# Side-chain changes in a minibinder against an envelope stress response protein

The surface covered by the binder ran along an exposed β-strand of the target and onto the start of a neighboring helix. The strand offered backbone hydrogen bonds, and nonpolar side chains lay between strand and helix. The target was an Asp23/Gls24 family envelope stress response protein from Novibacillus thermophilus, possibly a single domain of it.

Target sequence: MKTMEHQDWTPFDQTALGTVEIAPEVIEFIAGTAALDVEGVHALSGGFVGDIQEKLGRKNVRKGIRVRIGDQEVEVALSVIMVYGSSIPRVANELQHKVKQSIETMTSLTVKRVNVYVTGVAWDK

Starting binder: GEVRTVPVGFRFRYEDPDGPFYRVYDLDTDTEIGVFNANDPEIDAINAAMQAIVDAAIEAYEAAQ

Predicted starting complex, target first:
């Protein structure tokens, strides 16, 4: 978009006072914090298969979190390492529920989707 | 004890609020493991299939030690 090519700052996109622009980093932080509270989650992983974002060295709480913010809704993908012996599908369901609940409680966004990627399993040998 | 990690590849697709079902994929073989509702008794059978994959990964890891 040429007339708006200075997209690194766009103060005039605030044509309607009361419009809330939520930075993806805020959603990532909310999701990551919620995910780490779920029993059966060992860690967030930066390991989306083929995910270049992992290489950028994001903080542990936001590591392995991807968000897509649309008009009043958000899609979230989580990449996690689970604890051996946990029921993997039950932990994934709890992750989804808790992340959705946290985002919708703290923002005005509707969570359309929470995809969970399990990229590893950790055990104490 | 030491904490060890083996790589696995599972994807759970969930659409809320209209989609009470889960689709689970094994990303290594690009195959669907199953489809279930979170309250469905089939969740235990799907978990057992996933645990078998995890156990095989752990066995391979330990054999390489």
């Amino acid at each position: 978009m040429k007339t708006m090519e200075h997209q690194d700052w766009t103060p005039f996109d605030q044509t309607a006072l009361g419009t809330v622009e939520i930075a993806p980093e805020v959603i990532e932080f909310i999701a990551g914090t919620a995910a780490l509270d779920v029993e059966g989650v060992h860690a967030l992983s930066g390991g989306f298969v083929g995910d270049i974002q992992e290489k950028l060295g994001r903080k542990n709480v936001r590591k392995g979190i991807r968000v897509r913010i649309g008009d009043q809704e958000v899609e979230v993908a989580l990449s996690v390492i689970m604890v051996y012996g946990s029921s993997i599908p039950r932990v994934a369901n709890e992750l989804q529920h808790k992340v959705k609940q946290s985002i919708e409680t703290m923002t005005s966004l509707t969570v359309k989707r929470v995809n969970v990627y399990v990229t590893g399993v950790a055990w104490d040998k | 004890g030491e904490v060890r990690t083996v790589p696995v590849g599972f994807r759970f697709r969930y659409e809320d609020p209209d989609g009470p079902f889960y689709r689970v994929y094994d990303l290594d073989t690009d195959t669907e493991i199953g489809v279930f509702n979170a309250n469905d008794p089939e969740i235990d059978a799907i978990n057992a299939a996933m645990q078998a994959i995890v156990d095989a990964a752990i066995e391979a890891y330990e054999a390489a030690q």

The binder's first two strands paired with the target between Val116 and Trp123, while its helix lay across target residues Tyr84 to Arg90. Every structure and outcome described here was a computational prediction, and none came from an experiment. Each candidate was built from the current lead and compared with it, beginning with the starting binder.

## Candidate 1: F10I + N47F

F10I + N47F was predicted to be severely damaging. Binder Phe10 had rested against target Ile88 and Val118, and Asn47, in the binder's helix, had hydrogen-bonded to the Ile88 backbone. No reliable arrangement of the complex emerged, so the damage could not be traced to either change.

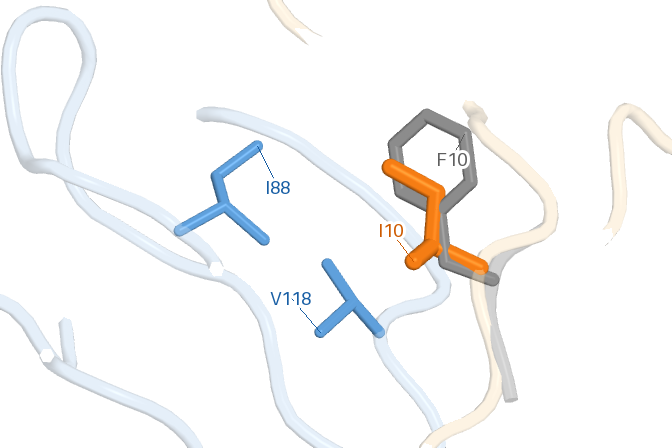
F10I beside target Ile88 and Val118, with the old side chain in gray, the new one in orange and target residues in blue. Throughout, dashed lines are the polar contacts of just the one model drawn; only those that persist from model to model count as bonds in the text.

## Candidate 2: A38T + D44E

A38T + D44E was predicted to be tolerated, without benefit, and was not kept. In a binder loop, Thr38 made a backbone hydrogen bond to target Arg90 and touched Asn93, both of which alanine had only grazed. In the binder's helix, Glu44 preserved aspartate's negative charge and its salt bridge to Arg90.

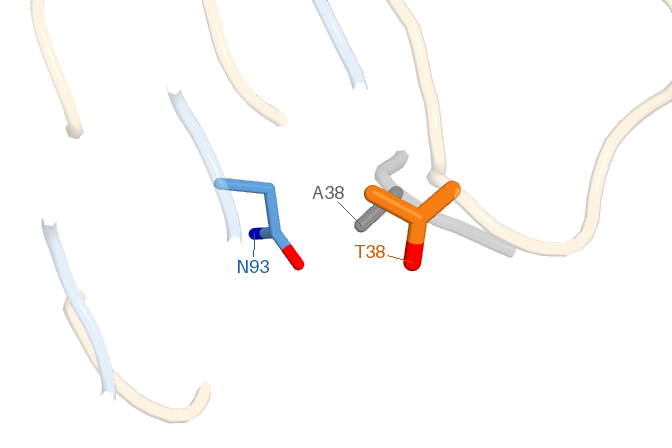
A38T beside target Asn93.

## Candidate 3: T5I + G9F

With T5I + G9F, the design was predicted to bind better. In the binder's first strand, Thr5 had contacted target Ile81, whereas Ile5 also reached Gly120 and Ala122. In the following loop, Phe9 laid a ring against target Thr119 where glycine had offered no side chain. Added nonpolar contact probably explained the gain, although the two contributions could not be separated. This candidate became the current lead.

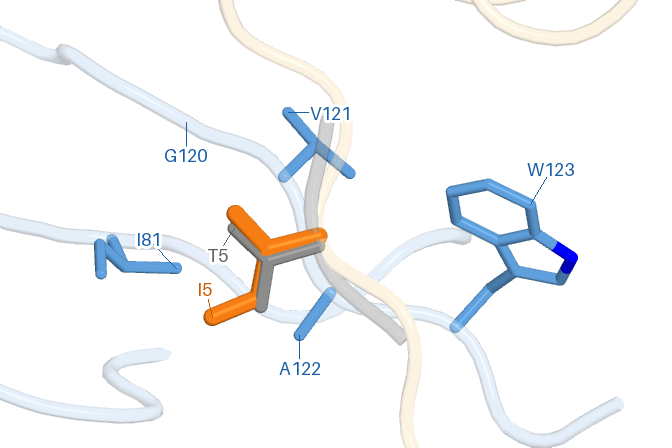
T5I among target Ile81, Gly120, Val121, Ala122 and Trp123.

## Candidate 4: E2D + P7F

E2D + P7F was predicted to be harmful and was dropped. Near the binder's N-terminus, Asp2 kept the backbone pairing with target Lys125 but lost Glu2's hydrogen bond to Asp124. Binder Phe7, like proline, only skimmed target Thr119 and Gly120, so its large ring apparently offered little in return.

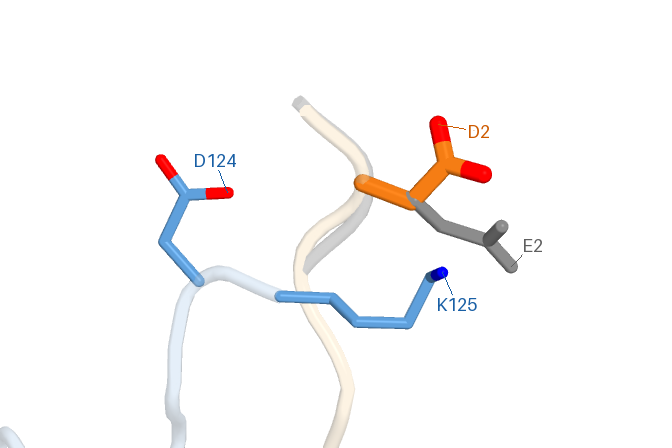
E2D beside target Asp124 and Lys125.

## Candidate 5: F12Y + I43D

The design carrying F12Y + I43D was predicted to bind far worse. In the binder's second strand, Tyr12 stayed against target Ile88, Pro89 and Ala92 but lost Val118. In the binder's helix, Asp43 gave up isoleucine's contacts with target Pro89 and Arg90. Both changes brought polar groups to a largely nonpolar patch, where shedding water may have been costly. Neither was kept.

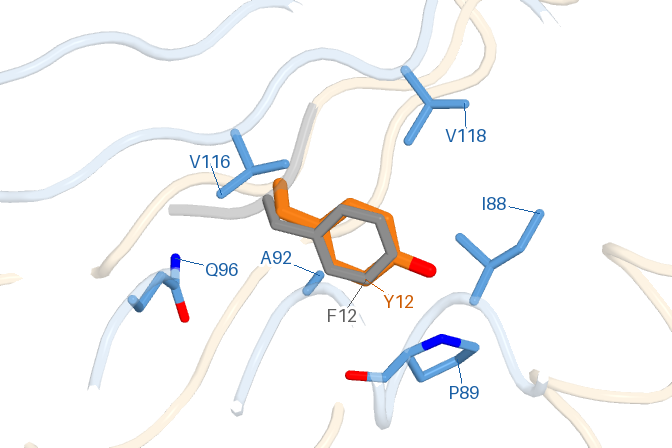
F12Y among target Ile88, Pro89, Ala92, Gln96, Val116 and Val118.

## Candidate 6: Y22S + D55L

Y22S + D55L was predicted to be harmless, and the current lead stood. Binder Ser22, in the third strand, hydrogen-bonded to target Gln96, whereas tyrosine had bonded to Asn93 and leaned on both. Binder Leu55 could not reproduce aspartate's hydrogen bond to target Tyr84. The original bonds thus appeared dispensable, at least in this combination.

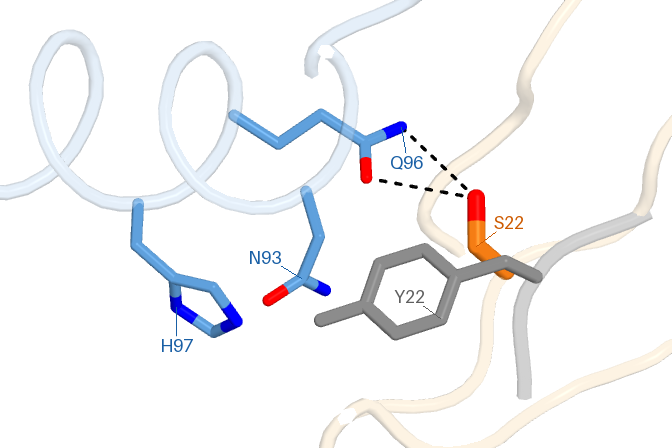
Y22S near target Asn93, Gln96 and His97.

## Candidate 7: D16F + F36V

D16F + F36V was predicted to be damaging and was set aside. Binder loop residue Asp16 had no stable partner in the current lead, while Phe16 reached target Lys100, Val111, Lys112 and Val114. However, shrinking binder Phe36 to valine removed its contact with target Pro89. That loss, or others along the target strand, may have outweighed the new contacts.

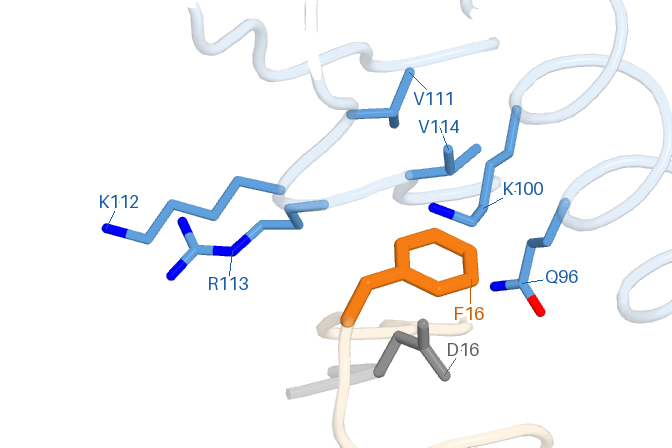
D16F near target Gln96, Lys100, Val111, Lys112, Arg113 and Val114.

## Candidate 8: V3L + I43V

After V3L + I43V, the design was predicted to bind worse, and the current lead remained. Binder Leu3 settled against target His42, Ala122 and Trp123, which valine had only brushed, and binder Val43 still met target Pro89 and Arg90. The contacts did not clearly explain the decline.

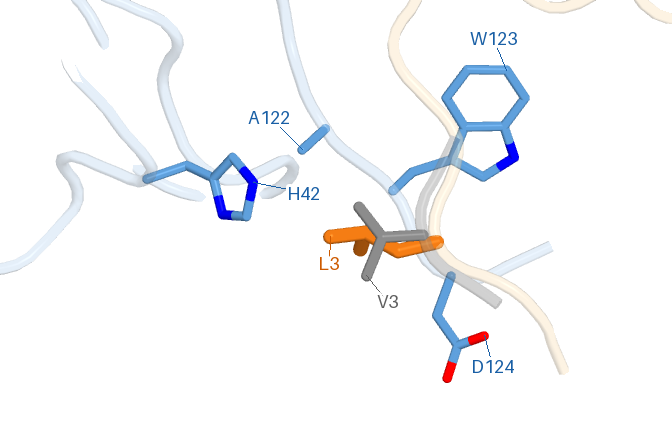
V3L beside target His42, Ala122, Trp123 and Asp124.

## Candidate 9: R11L + I43M

R11L + I43M was predicted to be advantageous, and both changes were carried forward. The partners stayed the same: binder Leu11 lay against target Tyr117, and binder Met43 against Pro89 and Arg90. Leucine may have suited the aromatic ring, or flexible methionine may have fitted the target helix more closely. The gain came even though binder Asp44 lost its salt bridge to target Arg90.

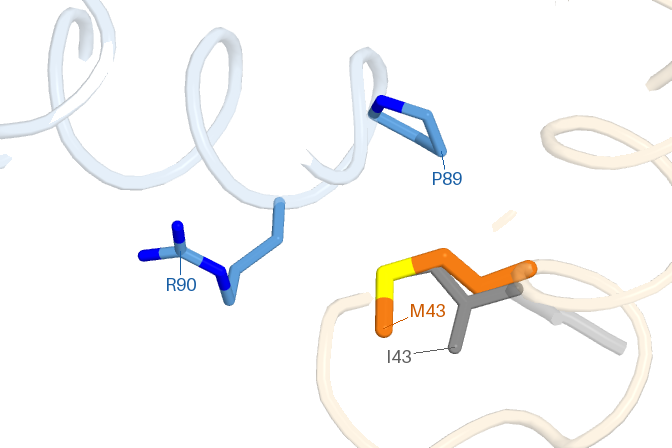
I43M beside target Pro89 and Arg90.

## Candidate 10: V6N + F10L

V6N + F10L was predicted to be very harmful and was discarded. Binder Val6 had paired with target Val121 and touched Trp123, but polar Asn6 held neither. Binder Leu10 lost phenylalanine's backbone and side-chain contacts with target Val118. The binder shifted so that its Val3 paired with Val121, suggesting that one or both original side chains had helped keep the strands in register.

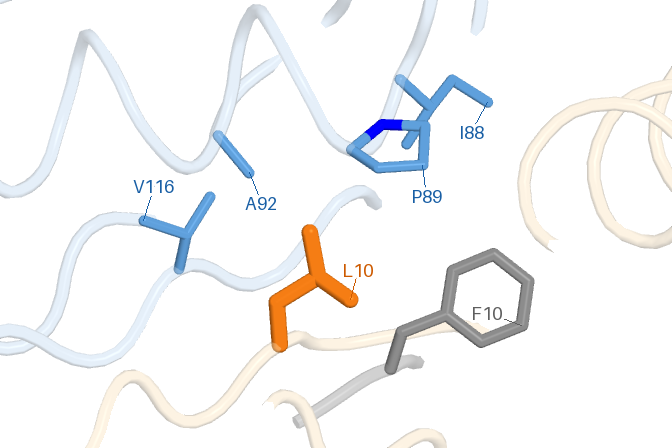
F10L with target Ile88, Pro89, Ala92 and Val116, the old binder superimposed on the new pose.

## Candidate 11: E2R + F12I

E2R + F12I was predicted to be tolerated but did not displace the current lead. Despite the charge reversal, binder Arg2 kept its backbone pairing with target Lys125. Binder Ile12 retained target Ala92 and the backbone bond to Val116, while losing Ile88, Pro89 and Val118. Binder Phe10 picked up Ile88, perhaps compensating. An aromatic ring therefore seemed unnecessary at position 12.

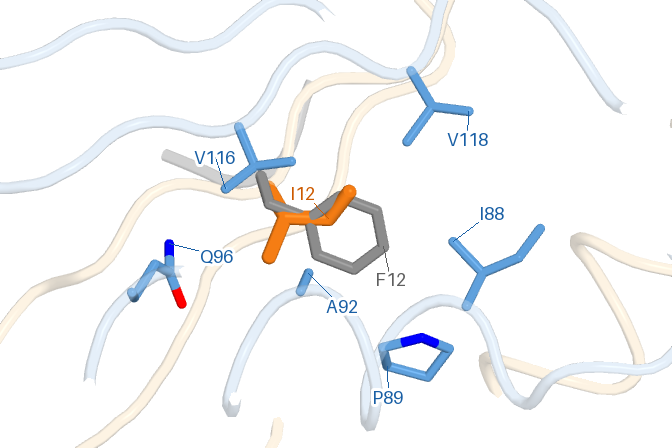
F12I among target Ile88, Pro89, Ala92, Gln96, Val116 and Val118.

## Candidate 12: F12R + Q51M

With F12R + Q51M, the design was predicted to bind much worse. Binder Arg12 lost phenylalanine's nonpolar contacts and its backbone pairing with target Val116, plausibly because a charge was hard to bury there. In the binder's helix, Met51 lacked the amide through which glutamine had bonded to the target's Ser86 backbone. Both changes were dropped.

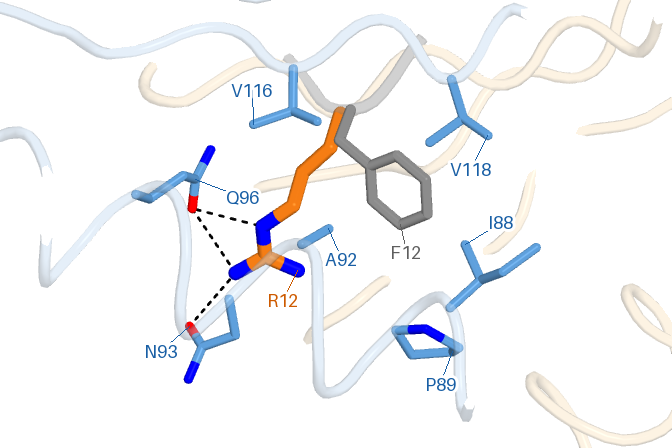
F12R with target Ile88, Pro89, Ala92, Asn93, Gln96, Val116 and Val118.

## Candidate 13: V8Q + R13L

V8Q + R13L was predicted to be harmful and was not retained. Binder Gln8 made backbone bonds with target Thr119 and Gly120 but lost valine's close fit against Val118 and Gly120. Binder residue 13 only grazed target Asn115 before and after, making lost nonpolar contact at position 8 the likelier cause.

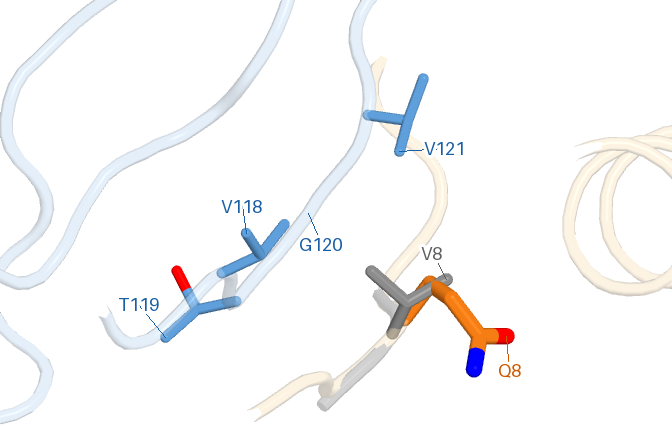
V8Q beside target Val118, Thr119, Gly120 and Val121.

## Candidate 14: E2Q + F36W

E2Q + F36W was predicted to be damaging, leaving the current lead in place. Binder Gln2 kept the bonds to target Asp124 and Lys125, and binder Trp36 kept target Pro89 while adding Asn93. These local contacts did not account for the result, although binder Tyr14 lost its hold on target Arg113.

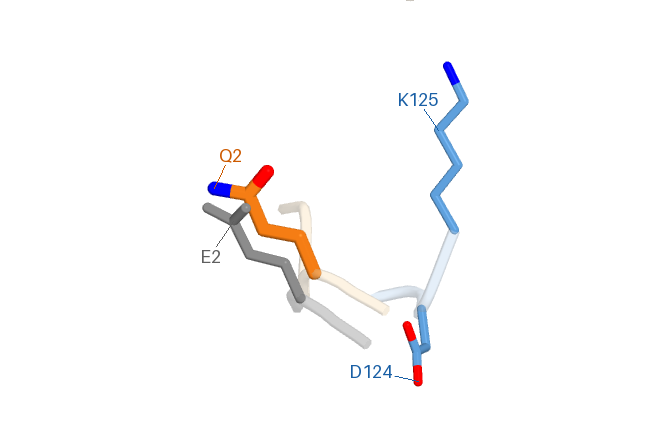
E2Q beside target Asp124 and Lys125.

## Candidate 15: F10V + L27I

The F10V + L27I design was predicted to bind far worse and was discarded. Binder Val10 lost both the backbone pairing and the side-chain contact with target Val118, while Ile27, in a binder loop, lost leucine's contact with target Tyr117. Both replacements were nonpolar, suggesting that size and shape mattered as well as hydrophobicity.

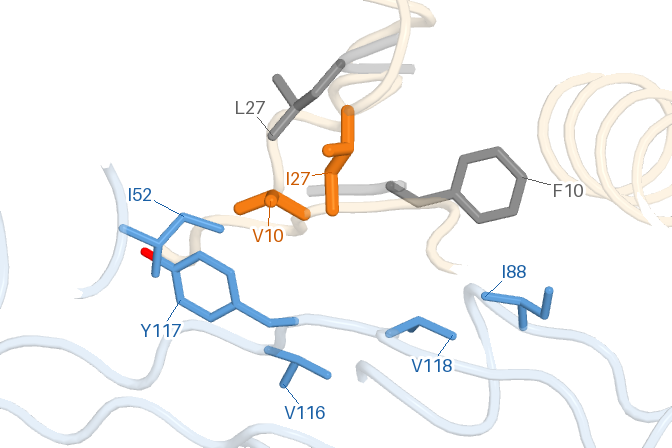
F10V + L27I with target Ile52, Ile88, Val116, Tyr117 and Val118.

## Candidate 16: F12L + Y22W

F12L + Y22W was predicted to be helpful and became the current lead. Binder Leu12 kept target Ile88, Pro89 and Ala92 and the backbone bond to Val116. Binder Trp22 covered target Asn93 and Gln96, as tyrosine had, but also lay against Ala92, and its hydrogen bond went to Asn93 instead of the Ala92 backbone. Binder Phe10 and Met50 gained contact with target Ile88 and Pro89, respectively. The smaller leucine and broader indole may together have allowed a closer fit around the target helix.

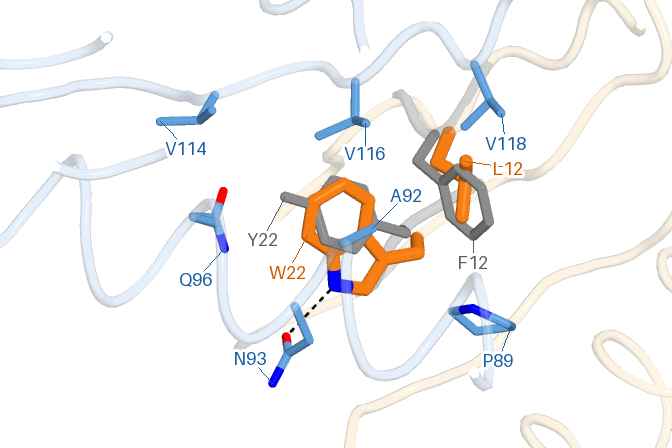
F12L + Y22W with target Pro89, Ala92, Asn93, Gln96, Val114, Val116 and Val118.

## Candidate 17: L27H + N47F

L27H + N47F was predicted to be highly damaging and was not kept. Binder His27 lost contact with target Tyr117. Binder Phe47 touched target Ile88 and Pro89, but its ring could not replace asparagine's hydrogen bond to the Ile88 backbone. The binder shifted, and its Val6 and Val8 lost contacts along the target strand, possibly because the bulky ring needed room.

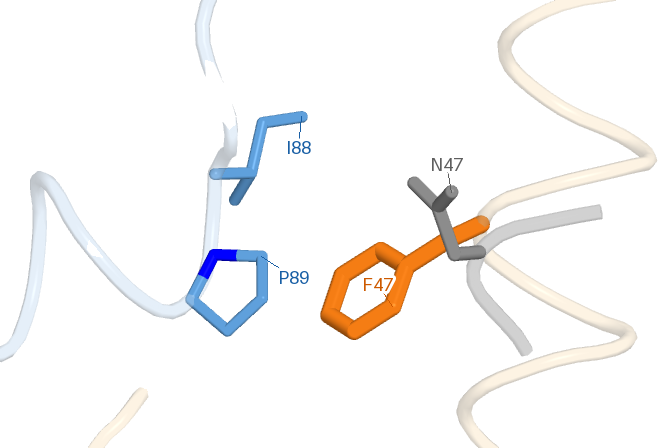
N47F with target Ile88 and Pro89, the old binder superimposed on the new pose.

## The final design and what the target favored

The best design was candidate 16, which carried T5I + G9F + R11L + F12L + Y22W + I43M. It was predicted to bind far better than the starting binder, with a confidently modelled interface.

Final binder: GEVRIVPVFFLLRYEDPDGPFWRVYDLDTDTEIGVFNANDPEMDAINAAMQAIVDAAIEAYEAAQ

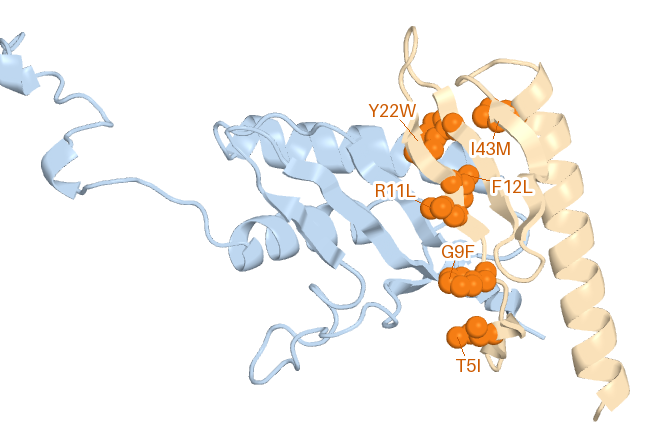
The final complex, with the target in pale blue, the binder in pale orange and side chains that differ from the start as orange spheres.

Because changes came in pairs, preferences at single positions remained inferences. The predictions favored backbone pairing along the target strand from Val116 to Trp123, supported by nonpolar binder residues: Ile5, Val6, Val8 and Phe9, with Leu11 and Leu27 against target Tyr117. Phenylalanine appeared especially important at binder position 10, facing target Ile88 and Val118, since every candidate with a smaller aliphatic residue there fared far worse.

Around the target helix, the predictions favored a nonpolar residue such as leucine at binder position 12, tryptophan at 22, phenylalanine at 36 and methionine at 43. They also favored keeping the amides of binder Asn47 and Gln51, which bonded to the target backbone. They disfavored candidates that put polar or charged groups at binder positions 6, 8, 12 or 43, shrank Phe10, or traded the hydrogen bond of Asn47 for a bulky ring.